# Reshaping a minibinder against RusA

Our target was RusA from Fastidiosibacteraceae, a crossover junction endodeoxyribonuclease, the kind of enzyme that cuts four-way DNA junctions. The site was a mostly helical surface where aromatic side chains lay among polar and charged ones.

Here is the target: MQYAFTTDYPPSVNNLYVTTKSGKKCLSKRHVKFRNQLYFDAVEQCGRVIKPITGDAKLIVLLSPPDNRVRDVDNALKSLFDGIKKARMINDDSQIKTLYVRMLAKKRGGSCSVKIKAIGASEHD

And the 67-residue starting binder: QRKFKPYAYVEKEGDPLPIPFLMRSEEELLKVLRAAKERGLKVSFYIYKNGRVREVSLKEFEELLRQ

Structure prediction before any mutation:
């Protein structure tokens, strides 16, 4: 089982949460928008029914940043993992046993190419 | 022929696999709203167009379905 889709460049883990006037911590509006965008991109590109990978998984991430600013490759990963988990492609980050991430040349608006695959599931299921 | 996809997202706290429902008509929307109300479920509305998603109000969603 595998999913492959393209979505927005994930927002940085910095400022993931904001503190409301009542003192509660909430996911920032930018991260909520990204999570929703990822979810519907996955539904549209992979189908309306998404079944989680329940075993070990391989994740391939190609990042096309929106500009030439210096960026740590790992700053986008937390938001991406949260989005994949919220979309129910996996149940837990610990399922990701192999991760390949590459920063590509900039692309107007930025983008993120995602492929996630169950390790060995198709031949043993 | 529509150039957008209207989704109703029905959620209940603790549901393991919430999924969006593609609304084909106002008739289908009314059935979803009635069923959700009877079960105390939250419904939110999304328009997917040209690779972009936005959340909309029920009023705007109904107006878009009439197109």
């Amino acid at each position: 089982m595998q999913y492959a889709f393209t979505t927005d460049y994930p927002p940085s883990v910095n400022n993931l949460y904001v503190t409301t006037k009542s003192g509660k911590k909430c996911l920032s509006k930018r991260h909520v928008k990204f999570r929703n965008q990822l979810y519907f991109d996955a539904v549209e590109q992979c189908g309306r029914v998404i079944k989680p990978i329940t075993g070990d998984a391989k994740l391939i991430v190609l990042l096309s940043p929106p500009d030439n600013r210096v960026r740590d490759v790992d700053n986008a990963l937390k938001s991406l993992f949260d989005g994949i988990k919220k979309a129910r492609m996996i149940n837990d980050d610990s399922q990701i046993k192999t991760l390949y991430v590459r920063m590509l040349a900039k692309k107007r608006g930025g983008s993120c190419s995602v492929k996630i695959k169950a390790i060995g599931a198709s031949e043993h299921d | 022929q529509r150039k957008f996809k209207p989704y109703a997202y029905v959620e209940k706290e603790g549901d393991p696999l919430p999924i969006p429902f593609l609304m084909r008509s106002e008739e289908e929307l009314l059935k979803v709203l009635r069923a959700a109300k009877e079960r105390g479920l939250k419904v939110s509305f999304y328009i997917y167009k040209n690779g972009r998603v936005r959340e909309v109000s029920l009023k705007e969603f109904e107006e878009l379905l009439r197109q």

Nothing was measured: every structure and effect on binding was computed.

Target Y39, F40 and V43 formed a hydrophobic patch, bordered by N36, Q37, the acids D8, D41 and E44, and the basic K86 and R88. The binder met it with four strands and their loops. Each variant was built on, and compared with, the best design so far, the incumbent. All swaps were on the binder.

## K5T/Y9F/Y48K

On strand 1, binder K5 formed a salt bridge with target E44, and Y9 touched target Y39. On strand 3, Y48 lay against target F40 and E44 and hydrogen-bonded to D41. In this variant, the predicted interaction was greatly weakened. No reliable pose emerged, so I cannot blame any one swap.

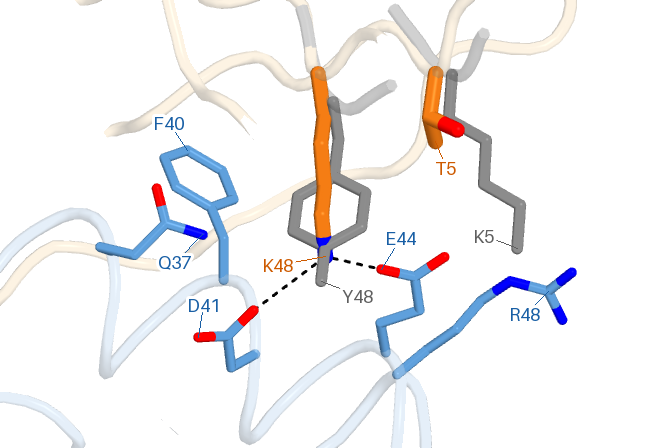
Y48K and K5T near target Q37, F40, D41 and E44, with old side chains gray, new ones orange and target residues blue. Only one of the repeated predictions is pictured each time, with dashes for its possible hydrogen bonds; a bond that most other predictions lack is treated as absent in the text.

## Y48F

This swap removed only the hydroxyl that bonded to target D41. It left predicted binding about level with the incumbent and was not kept. The ring still met target F40 and E44, though binder P16 lost its backbone bond to target R88. The hydroxyl seemed dispensable.

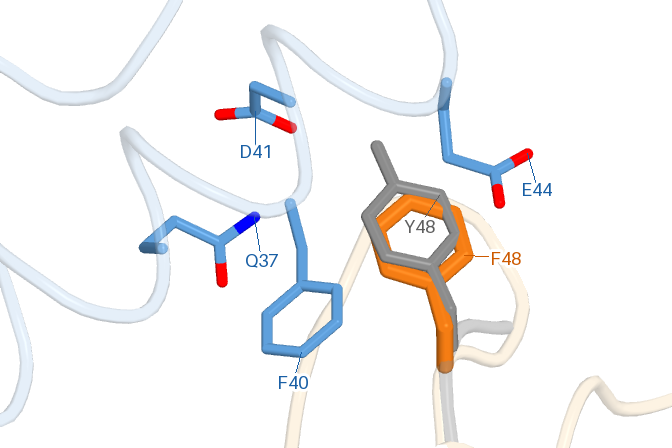
Y48F beside target Q37, F40, D41 and E44.

## K5R

Here the lysine paired with target E44 became arginine. My reading of the prediction is that K5R strengthened binding, and it became the incumbent. Arginine made the same contacts; perhaps its broad guanidinium group engaged the carboxylate better.

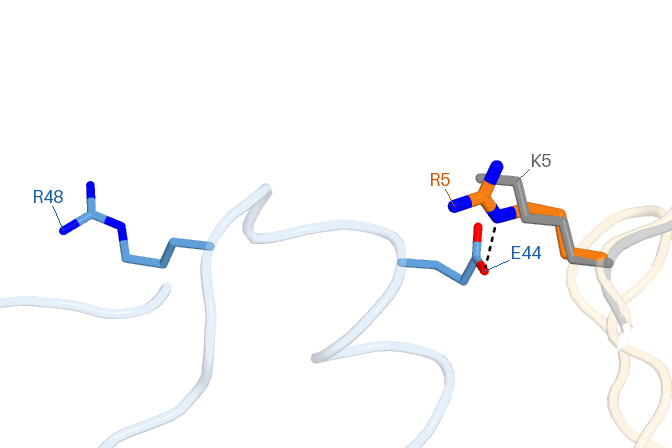
K5R with target E44 and R48.

## P20L/Y48M/V53K

Binder P20, on strand 2, rested on target Y39, F40 and V43, and Y48 covered target F40, D41 and E44. V53, on strand 4, touched target Q37 and F40. The outcome was a large predicted loss of binding. The binder found no convincing placement, possibly because all three swaps disturbed the packing around target F40.

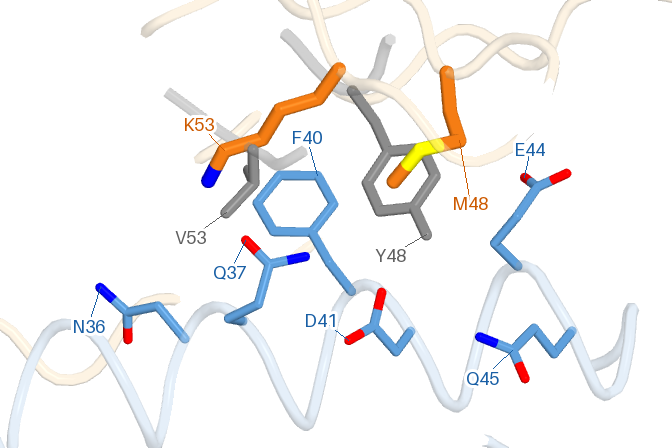
Y48M and V53K near target N36, Q37, F40, D41 and E44.

## R5K/Y9E/L17E

Binder R5 paired with target E44, Y9 touched target Y39, and loop residue L17 had no consistent partner. This variant's predicted affinity sank far below the incumbent's. The new glutamates formed salt bridges with target K86 and R35, but binder Y7 lost its packing against target V43 and E44. Added charge pairs apparently could not replace aromatic packing, though reverting to lysine may also have hurt.

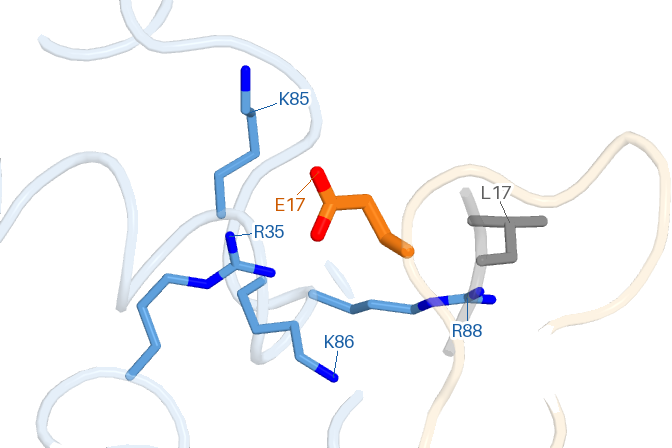
L17E with target R35, K86 and R88, the old binder laid onto the new pose.

## V53L

Binder V53 leaned on target F40 and Q37, with a backbone hydrogen bond to the latter. In the V53L variant, the modelled interaction was weakened. Leucine kept those contacts and reached target N36, but binder Y7 came off target V43, and binder R52 stopped packing against target Q37. The extra bulk may have shifted the sheet.

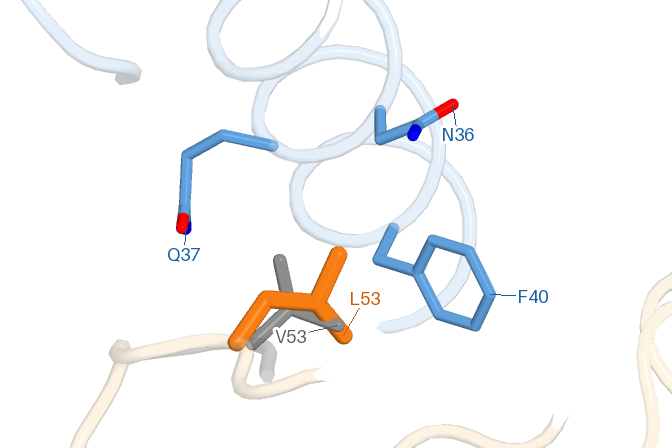
V53L against target N36, Q37 and F40.

## L17M

Binder L17, without a lasting target contact, became methionine. The swap left computed binding essentially flat, and leucine stayed. Methionine only grazed target R88, presumably too little to matter.

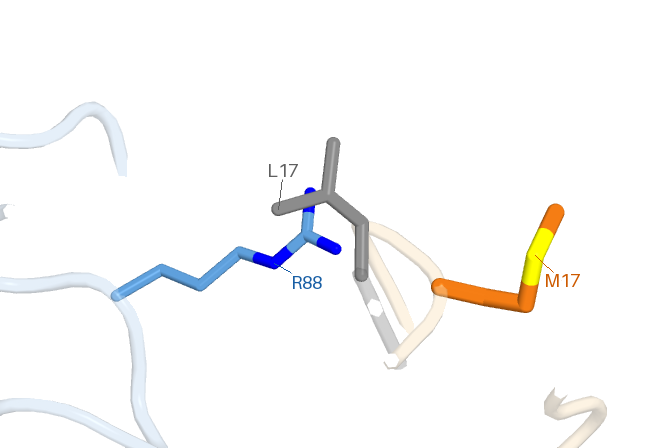
L17M near target R88.

## R5N/P18N/Y46M

Binder R5 bridged to target E44, loop residue P18 made a backbone bond to target Y39, and Y46, on strand 3, touched target N36 and F40. I take from the prediction that this trio weakened binding severely. Methionine kept both partners, but N5 disengaged, N18 merely brushed target R88, and binder Y9 left target Y39. Those losses together probably explained the drop.

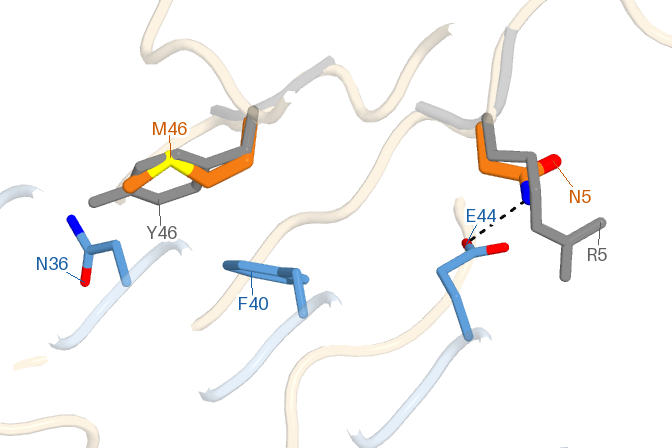
Y46M and R5N with target N36, F40 and E44.

## V53M

The valine against target Q37 and F40 became a longer, unbranched methionine. The result was a large loss of predicted binding, with no dependable pose. Taken with leucine, this suggested that the position suited a compact, beta-branched residue, which also favors a strand.

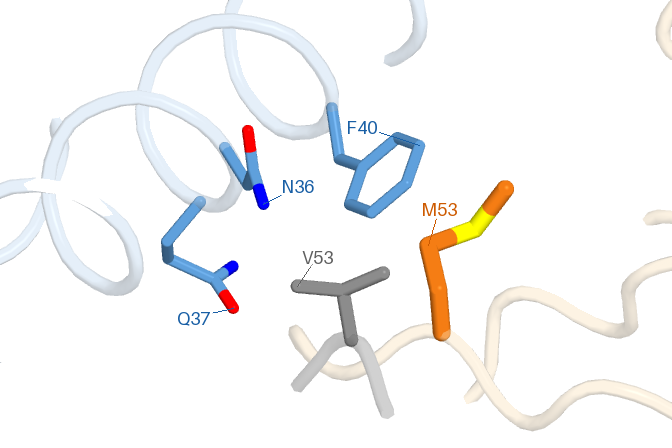
V53M beside target N36, Q37 and F40.

## R5Y/P18V/P20I

These swaps replaced the arginine paired with target E44, the proline bonded to target Y39, and the proline on the hydrophobic patch. Expected affinity fell far below the incumbent's. The complex could not be modelled with confidence, so a lost charge pair and crowding at position 20 were only suspects.

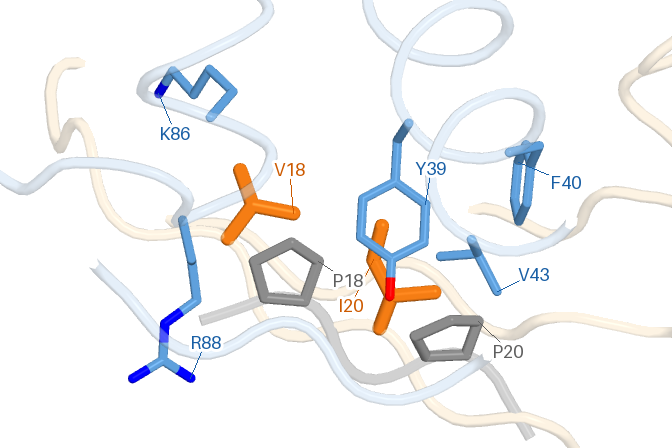
P20I and P18V near target Y39, F40, V43, K86 and R88.

## L17E

Now the unengaged loop leucine became glutamate on its own. In this variant, the predicted interaction was weakened. Yet E17 lay against target R88 and formed a salt bridge with it, so the contacts did not explain the loss. An exposed ion pair may not have repaid the cost of shedding water.

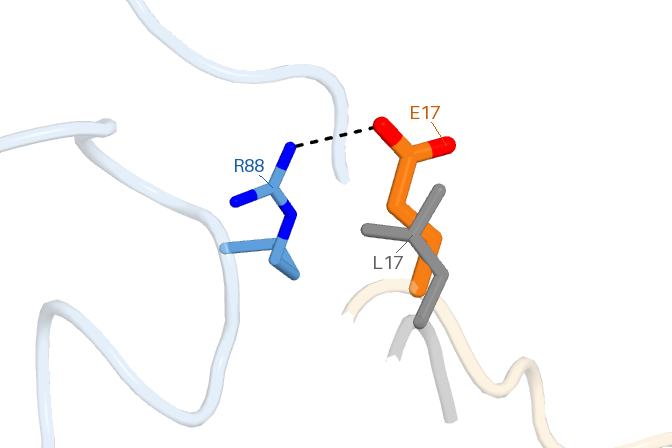
L17E with target R88.

## Y46F

Binder Y46, resting against target N36 and F40, lost its hydroxyl. With Y46F on the binder, predicted binding went up, and the swap joined K5R in the incumbent. The ring kept both partners, and binder V53 gained contact with target N36. Perhaps a less polar ring settled more easily there.

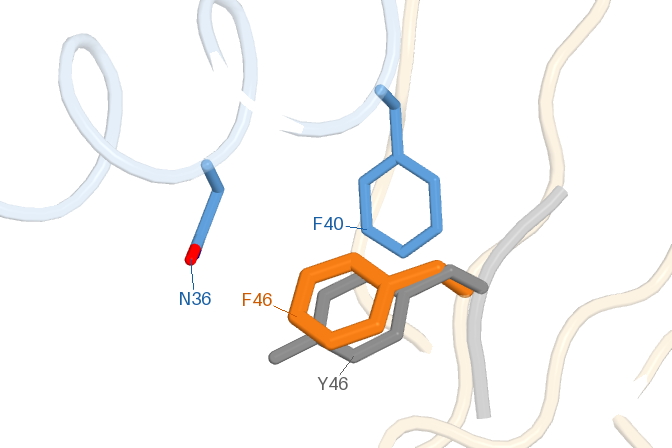
Y46F against target N36 and F40.

## L17P

In this incumbent, binder L17 made a backbone hydrogen bond to target Y39. Going by the model, I would say L17P weakened binding. Proline touched target R88, but that bond vanished, as did contacts from binder Y9 to target F40 and from binder D15 and P16 to target K86. Its rigid ring probably redirected the loop.

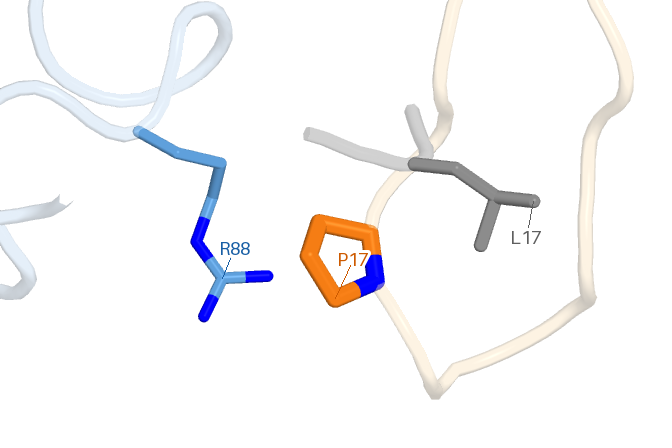
L17P near target R88.

## P16K

Next door in the loop, binder P16 sat against target K86. The outcome of P16K was a predicted loss of binding. Lysine scarcely reached target R88, while binder Y7 and Y9 lost target V43 and F40, respectively. In this setting, the proline may have helped seat the binder.

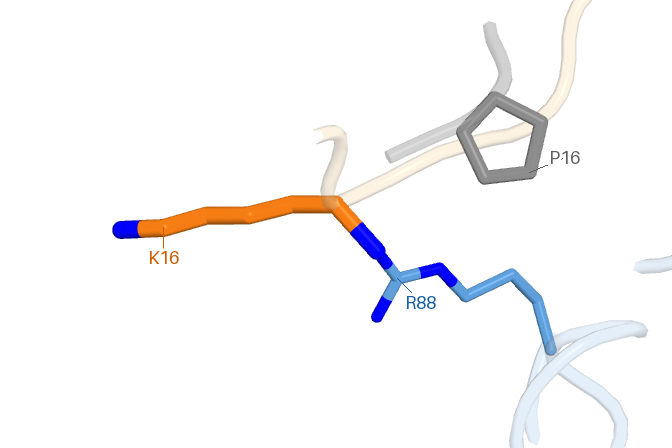
P16K with target R88, the old binder laid onto the new pose.

## D15N/P16K/P20A

Binder D15, in the loop, formed a salt bridge with target K86, which P16 also touched; P20 covered the hydrophobic patch. This variant's predicted affinity rose above the incumbent's, and all three swaps were carried forward. A20 touched target Y39 and F40 and made a backbone bond to Y39. The K16 backbone bonded to target R88, which N15 skimmed, and binder E11 took over the bridge to target K86.

Alanine offers a backbone NH that proline lacks, a plausible source of the gain, but P20A was never tested alone. Notice that P16K, unfavorable by itself, was accepted in this company.

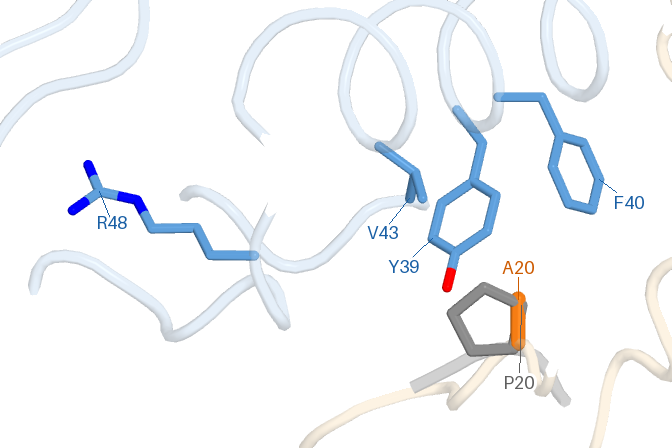
P20A near target Y39, F40, V43 and R48.

## R5F/Y9F/R52Q

Binder R5 paired with target E44, and Y9 touched target Y39 and F40. R52, on strand 4, bridged to target D8 and hydrogen-bonded to target Q37. In this variant, the computed interaction was sharply weakened. F9 kept its packing and F5 lay against target E44, but Q52 hardly reached either partner. The lost salt bridges were the likeliest cause.

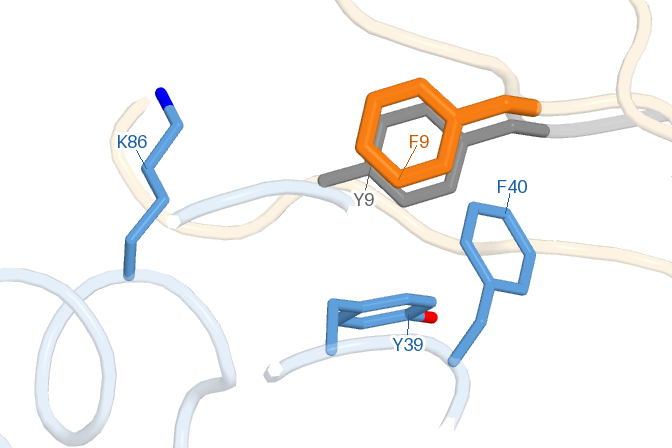
Y9F with target Y39, F40 and K86.

## K5R/D15N/P16K/P20A/Y46F

The best design overall carried these five swaps. Its interface was modelled with confidence, and its predicted binding was far better than the starting design's.

Here is its sequence: QRKFRPYAYVEKEGNKLPIAFLMRSEEELLKVLRAAKERGLKVSFFIYKNGRVREVSLKEFEELLRQ

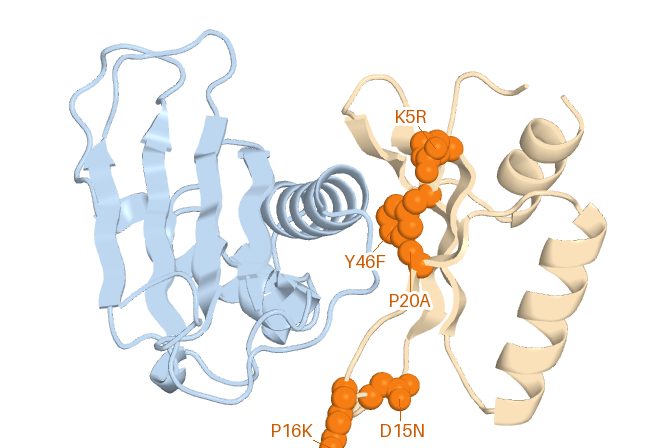
The whole final complex, target pale blue and binder pale orange, with side chains that differ from the start as orange spheres.

So what did this target want? The predictions favored aromatic cover for its hydrophobic patch: binder Y7, Y9, F46 and Y48 all met target F40. Position 46 did better without a hydroxyl, while 48 seemed indifferent. They also favored compact neighbors: valine at 53 and, alongside the loop swaps, alanine at 20.

Around that center, the favored design paired binder R5 with target E44, R52 with target D8, and E11 with target K86. Backbone bonds tied binder G51 and V53 to target Q37, A20 to target Y39, and K16 to target R88.

The predictions argued against longer side chains at 53, and against glutamate or proline at 17. From combined swaps only, they also discouraged bulk at 20, removing interface rings, and giving up the positive charges at 5 and 52. A new contact alone did not guarantee a predicted gain, so check what each swap costs elsewhere.